# Design review of a minibinder against a bacterial ArsC family protein

Target, an ArsC family protein: MTIFCYPNCSTCKRAIAYLESNGISYSYRNIQTQRPDKRELEAIIRQSGKDSKKFFNTSGQVYRSLALKEKLSHLKDDQILELLSSDGMLVKRPLLVCEQGVLVGFKESEWDAFFIRRGDAS

Starting binder: GYYNYYEDPEYFQKALRVIRRIVKKYFGKLSYEEIREEVKRELGDNYMPFNLLRILYILEAAQ

A model of the two together, with the target as the first chain:
Amino acid sequence: MTIFCYPNCSTCKRAIAYLESNGISYSYRNIQTQRPDKRELEAIIRQSGKDSKKFFNTSGQVYRSLALKEKLSHLKDDQILELLSSDGMLVKRPLLVCEQGVLVGFKESEWDAFFIRRGDAS
Amino acid sequence: GYYNYYEDPEYFQKALRVIRRIVKKYFGKLSYEEIREEVKRELGDNYMPFNLLRILYILEAAQ
């Protein structure tokens, strides 16, 4: 399984601590310097079953400075995918990808339910 | 080289102003590569924020 993170992100640190404390193996990718390209990101979003707009880092500087919240409703899915693939800092992190699904952001209860279903958490 | 403009608010605002102006002025008149060269001329090679240019170009195309 792969986790996409930004090193100075507190929620990413909490997610990593969660994985390690539960003995869960993972591969780490820096979401800025080792970001998913458009094709990989499309596959991740499709696997998640979530709307592509859910993948934006809405607390991020670029998202807020460009007022993306007001603009996304006028964009087609391919344009949204182009935006998300243009800059890893636009993508919500942590982003966890494995065979069993995708987790976007860190919410302990959501992660507990996911890993209990997988059989990784006791 | 690489410049992390996310950690430089003054540069970020300057880059935003310059890119918006150039993209708005030349969209539909110049190619993306020609617009990129105009931005590069004004901001310089060492601090060219290619990601931000791409984002602003996509947003302009969507209007």

All structures and effects on binding here are computed predictions about the interface, not measurements.

## L16F/R54D/I55F

Following L16F/R54D/I55F, the target is predicted to be bound far worse than by the parent sequence, here the starting binder. In the parent, L16 in helix 1 rests on target L66. In helix 3, R54 forms a salt bridge with target E82, and I55 sits against target L83 and L90. The mutant has no reliable placement, so charge repulsion and crowding by the new rings are only plausible causes.

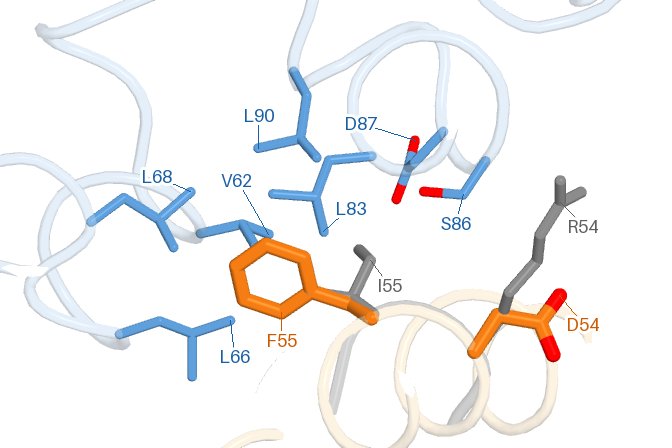
I55F and R54D laid onto the parent's pose near target L66, L83, S86 and L90, with old side chains gray, new ones orange and target residues blue. Here and below, any dashes link polar atoms that lie close in one sampled model; the text goes by what most predictions agree on, which may be fewer bonds.

## Y6E/N51T/L56V

If the binder undergoes Y6E/N51T/L56V, its complex with the target is expected to form less readily. Binder loop residue Y6 lies against target V62, D87 and M89 and hydrogen-bonds to D87, whereas glutamate only grazes target G60 and Q61. In helix 3, T51 still meets target D87, but the shorter V56 hardly reaches target L66. New contacts from binder Y5 to target Q61 and V62 apparently fail to compensate.

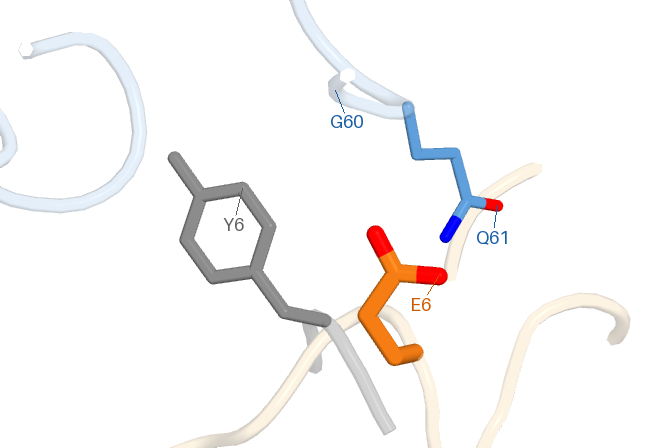
Y6E near target G60 and Q61, with the old binder laid onto the new pose.

## L16F/L56M/L59F

Mutant L16F/L56M/L59F is predicted to be strongly affinity-lowering. All three parent leucines touch target L66, and L59 in helix 3 also meets target L68, K71 and L83. The mutant cannot be positioned with confidence. Since the replacements remain hydrophobic, their size or shape may be the difficulty.

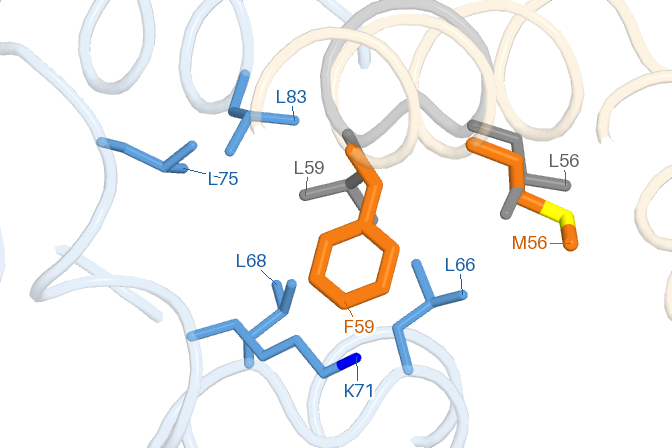
L59F and L56M with target L66, L68, K71, L75 and L83.

## E7A/L52Q/I58V

For E7A/L52Q/I58V, computed affinity goes down. The binder loop gives up a faint contact between E7 and target Y6. In helix 3, L52Q exchanges a light touch on target L66 for a hydrogen bond to target D87, while V58 keeps the contacts with target E82 and L83. Target L66 now meets binder I55 instead of L59. These shifts do not clearly explain the decline.

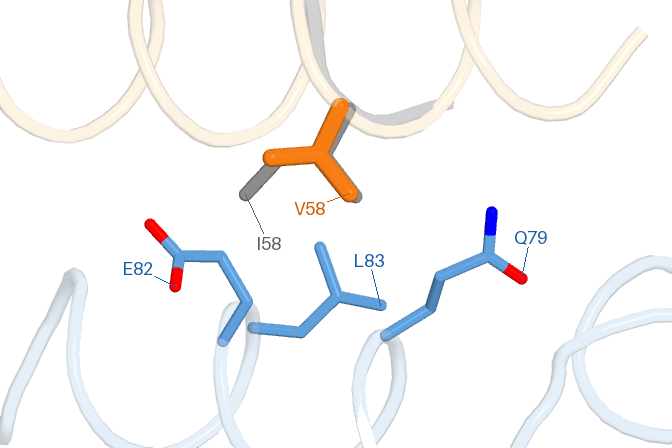
I58V beside target Q79, E82 and L83.

## L56Y/I58L/L59P

Given L56Y/I58L/L59P, the binder is expected to bind the target far worse. These helix 3 positions cover target L66, L68, K71, E82 and L83 in the parent sequence, and no dependable complex emerges for the mutant. Proline lacks the backbone NH that a helix uses for hydrogen bonding, which makes L59P a reasonable suspect, though it is not tested alone.

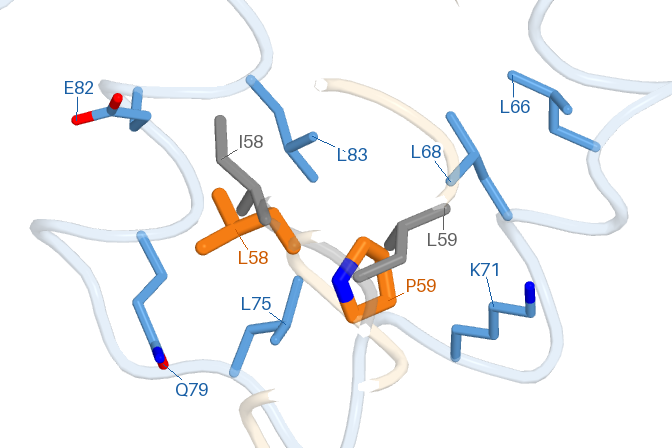
L59P and I58L with target L66, L68, K71, E82 and L83.

## E7D/Q13L/L52F

Following E7D/Q13L/L52F, modelled binding is far weaker than with the parent sequence. Neither D7 in the loop nor L13 in helix 1 holds a target contact, and F52 only brushes target V62 and D87. Binder Y6 loses its packing against target D87, and target L66 again shifts from binder L59 to I55. The larger ring at 52 may disturb its neighbours, but the contacts hardly account for so large a drop.

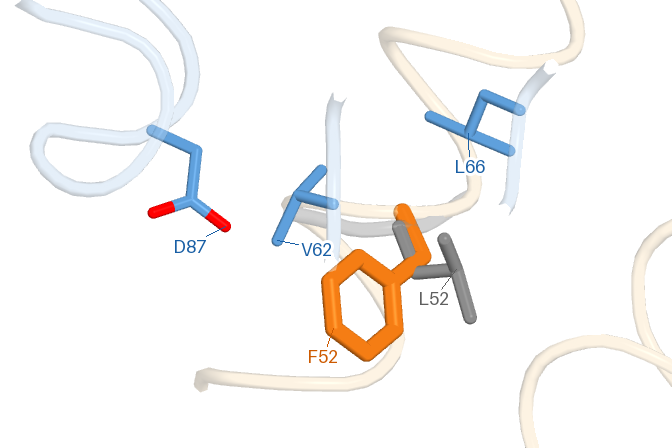
L52F near target V62, L66 and D87.

## I58T

If the binder undergoes I58T, the complex is predicted to form more readily, and this mutant becomes the parent sequence. Threonine keeps the contacts with target E82 and L83 and adds Q79. It is branched like isoleucine but smaller and partly polar, which may suit a site where a leucine borders polar side chains. Elsewhere, binder Y2, N51 and I55 gain packing on target T33, S86 and L66 respectively, while binder L56 and L59 ease away from L66.

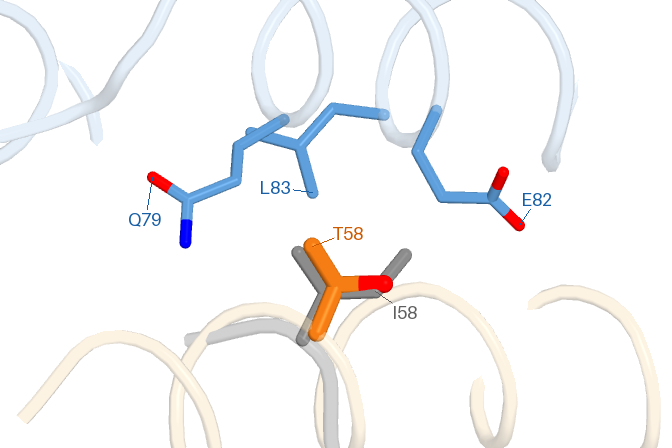
I58T beside target Q79, E82 and L83.

## N51Y

Mutant N51Y is predicted to be affinity-lowering. In helix 3 of the parent sequence, N51 fits against target S86 and D87. Tyrosine keeps D87 and hydrogen-bonds to target R35, but both it and binder I55 lose target S86. A compact side chain probably lets this helix sit better against the target, an advantage the added bond does not replace.

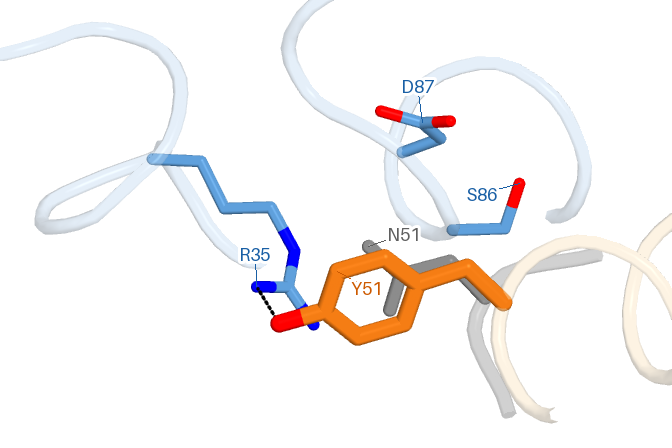
N51Y with target R35, S86 and D87.

## R54D

For R54D, computed affinity falls. Binder R54 pairs with target E82, hydrogen-bonds to target S85 and leans on S86, although it lies near the like-charged target R35. Aspartate retains only a faint touch on S86, and binder I55 loses that residue too. The arginine's reach and positive charge seem to outweigh any repulsion from R35.

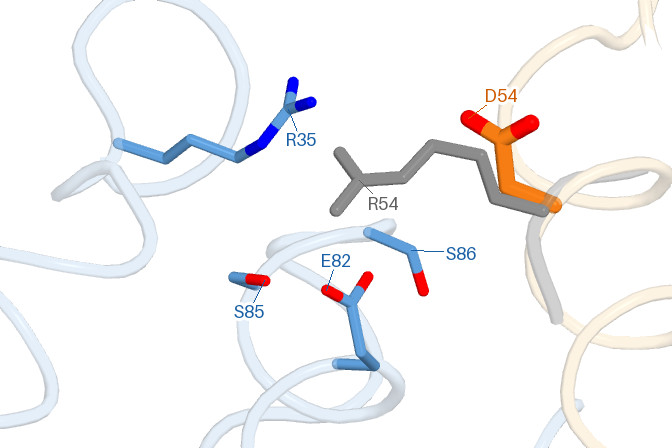
R54D with target R35, E82, S85 and S86.

## Y5M/E7K/P49V

Given Y5M/E7K/P49V, the binder is expected to bind the target better, and all three changes join I58T in the parent sequence. M5 and K7 in the loop and V49 in helix 3 make no lasting target contact. Some interactions even disappear, including the hydrogen bond from binder N4 to target Y6. The contacts do not explain the gain, though an effect on the binder's own conformation is possible.

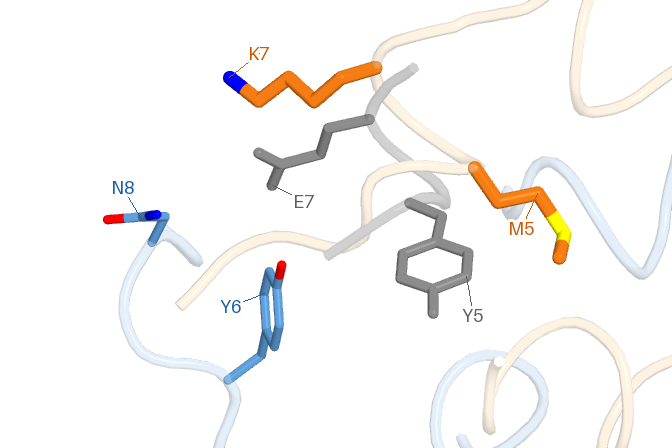
E7K and Y5M with target Y6 and N8.

## Y47L/N51Y/I55L

Following Y47L/N51Y/I55L, the target is predicted to be bound far worse. In helix 3 of the parent sequence, Y47 skims target Q32 and T33, N51 meets target S86 and D87, and I55 nestles among target L66, L83, S86 and L90. The mutant's placement is uncertain. N51Y is already unfavorable alone, and altered branching at 55 or loss of the ring at 47 may add to the cost.

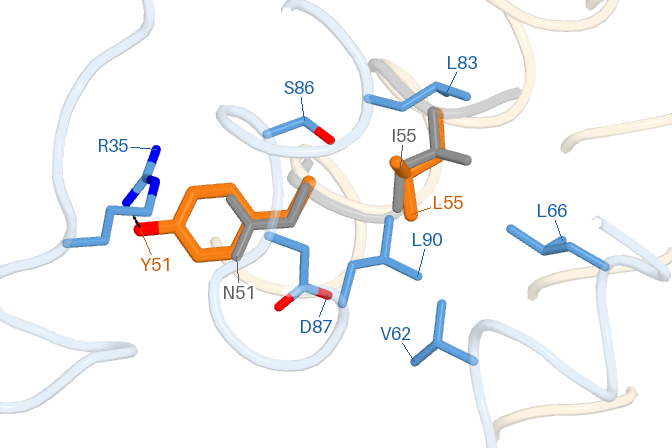
I55L and N51Y with target R35, L66, L83, S86, D87 and L90.

## R54E/L56F/L59F

If the binder undergoes R54E/L56F/L59F, the complex is expected to form much less readily. There is no trustworthy arrangement from which to read new contacts. Judging from the parent sequence, R54E would replace the salt bridge to target E82 with like charges. The phenylalanines might also crowd the surface around target L66, L68, K71 and L83.

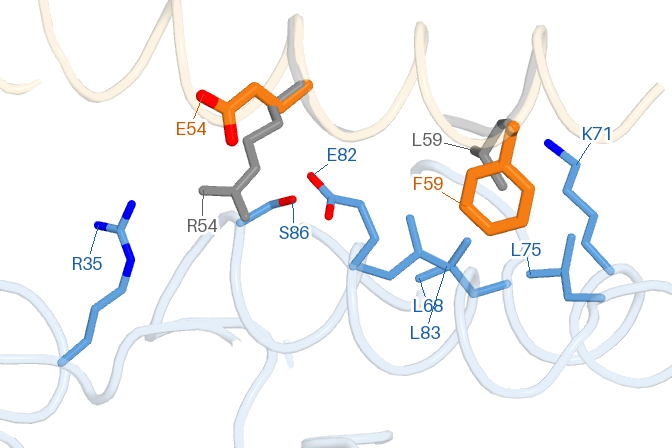
L59F and R54E laid onto the parent's pose near target L68, K71, E82 and L83.

## Y2V/Y3M/R54E

Mutant Y2V/Y3M/R54E is predicted to lower affinity sharply. Binder loop positions 2 and 3 have no stable target contact before or after. E54 loses the arginine's bonds to target E82, S85 and S86 and merely grazes target Q79, with the binder now sitting differently. Charge reversal is the likeliest cause, in line with R54D, although the loop changes may contribute.

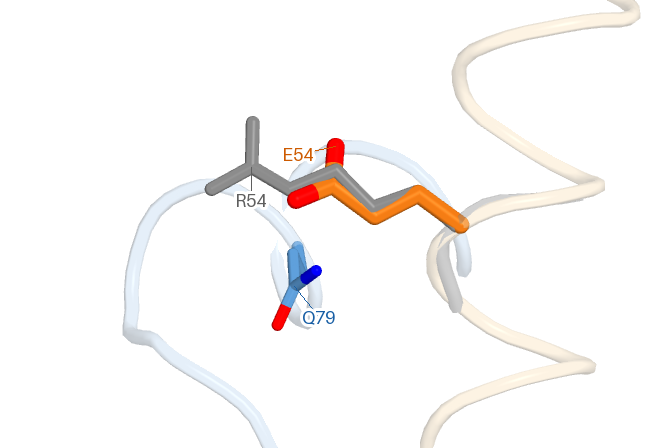
R54E near target Q79, with the old binder laid onto the new pose.

## Q13S/R54L/L59Q

For Q13S/R54L/L59Q, computed affinity drops steeply. Binder Q13 only brushes target S65 in the parent sequence, but the other two positions are well engaged. Leucine at 54 cannot form the salt bridge to target E82, and glutamine at 59 would bring a polar amide to target L68 and L83. Either mismatch could matter, but the mutant yields no convincing bound structure to check.

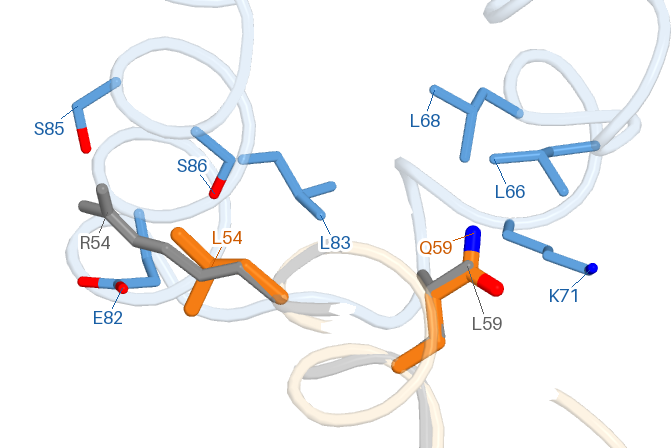
R54L and L59Q laid onto the parent's pose near target L68, K71, E82, L83 and S86.

## Y6T/F12I/Y47T

Given Y6T/F12I/Y47T, the binder is expected to bind the target worse. Binder T6 loses target V62, D87 and M89, and T47 no longer reaches target Q32 or T33. In helix 1, F12 spans target Q61, V62 and S65, whereas isoleucine keeps only Q61. Binder L16 picks up S65, but the smaller side chains apparently cannot cover the surface that the rings do.

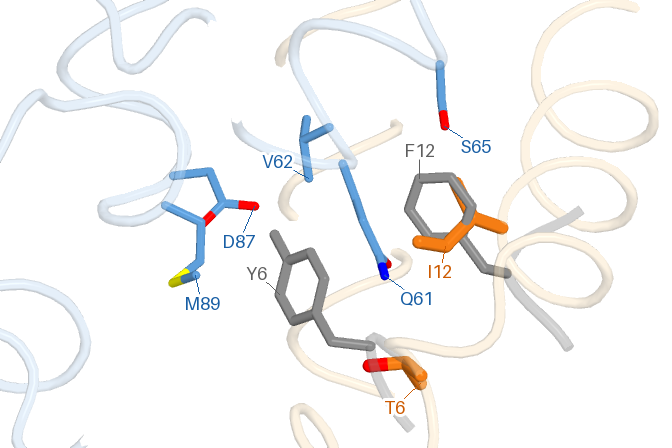
Y6T and F12I with target Q61, V62, S65, D87 and M89.

## Y3P/I19S/Y47W

Following Y3P/I19S/Y47W, the target is predicted to be bound better, and these changes enter the parent sequence. P3 in the loop and S19 in helix 1 make no steady contact, while W47 settles against target Q32, which tyrosine only skims. Binder Y6 regains packing on target D87, and N51 hydrogen-bonds to target R35.

Binder R54 is no longer close to R35 but loses its bonds to target S85, and binder R20 approaches the like-charged target K71. The broader tryptophan ring is a plausible contributor, though its effect cannot be separated from the other changes.

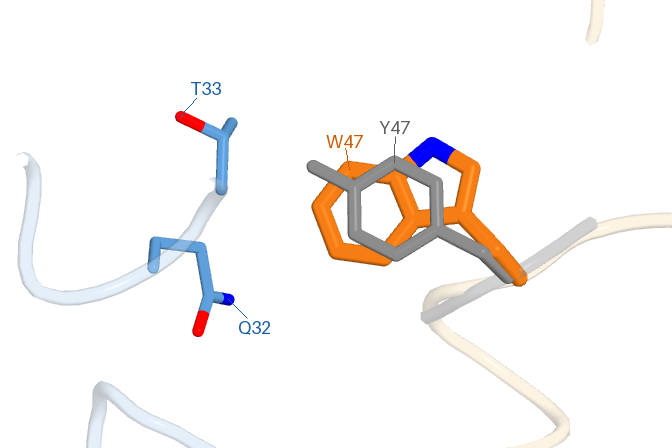
Y47W beside target Q32 and T33.

## Y6E

If the binder undergoes Y6E, the complex is expected to form less readily. Binder Y6 now hydrogen-bonds to target Q32 and D87 and also rests on target V62 and M89. Glutamate keeps M89 and bonds to the target's own Y6 but abandons the rest. Binder N51 also loses its bond to target R35, and L52 its packing on target L66. A ring with a hydroxyl donor probably suits this mixed surface better than a negative charge near D87.

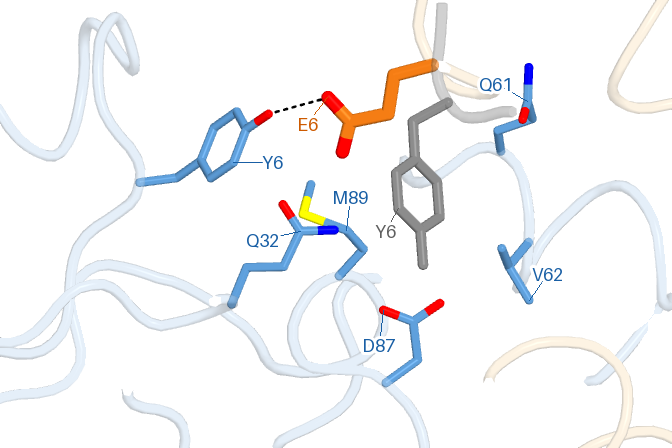
Binder Y6E with target Y6, Q32, V62, D87 and M89.

## E37R

Mutant E37R is predicted to leave affinity about the same, and the parent sequence is retained. Position 37 lies in binder helix 2 and makes no persistent target contact with either charge, which probably explains the tolerance. The hydrogen bond from binder N51 to target R35 disappears at no evident cost.

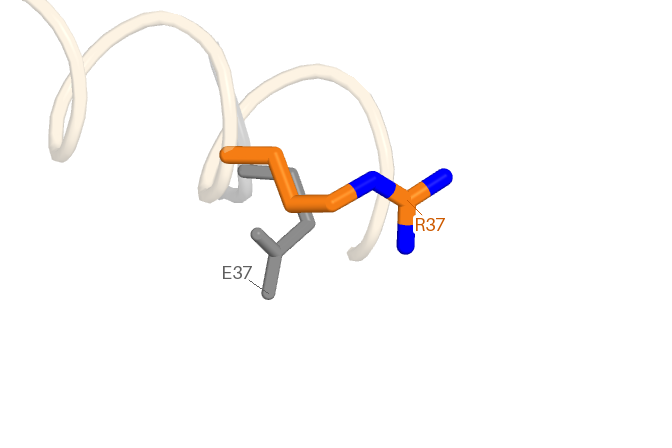
E37R, with no target residue close enough to be drawn.

## Final design: Y3P/Y5M/E7K/I19S/Y47W/P49V/I58T

The best design overall combines I58T, Y5M/E7K/P49V and Y3P/I19S/Y47W. It is predicted to bind far better than the starting binder, and its interface is modelled with confidence.

Final sequence: GYPNMYKDPEYFQKALRVSRRIVKKYFGKLSYEEIREEVKRELGDNWMVFNLLRILYTLEAAQ

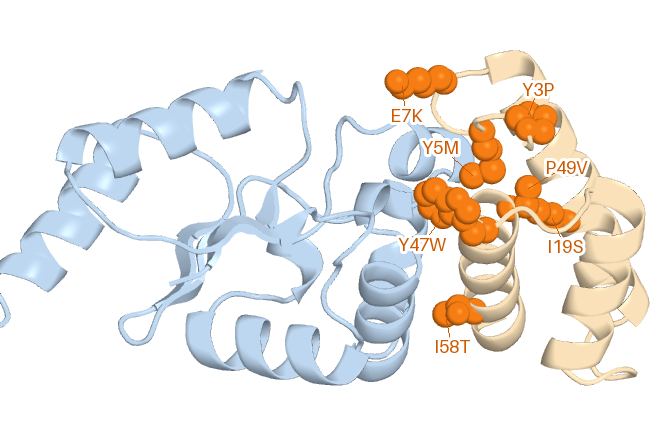
The whole final complex, with the target pale blue, the binder pale orange and side chains that differ from the start as orange spheres.

## What this target wants from a binder

The predictions favor aliphatic side chains against the target's L66, L68, L83 and L90, supplied by binder L16, L52, I55 and L59. Every mutant that puts phenylalanine at one of these positions fares far worse, as do those with proline or glutamine at 59. All of them carry other changes, so the individual penalties are unknown.

Single changes give firmer guidance on the polar surface nearby. The predictions favor binder R54 opposite target E82, and every mutant with an acid or leucine there loses ground. They prefer threonine to isoleucine at 58, beside target Q79, E82 and L83, and compact asparagine to tyrosine at 51, against target S86 and D87. At binder position 6, they favor tyrosine, which combines packing with hydrogen bonds to target Q32 and D87, and disfavor glutamate.

Aromatic rings also appear useful at binder F12, over target Q61, V62 and S65, and at W47, against target Q32, although that evidence comes from combined changes. Finally, the predictions argue against trading established packing for a new hydrogen bond: N51Y and Y6E each make one, and each lowers computed affinity.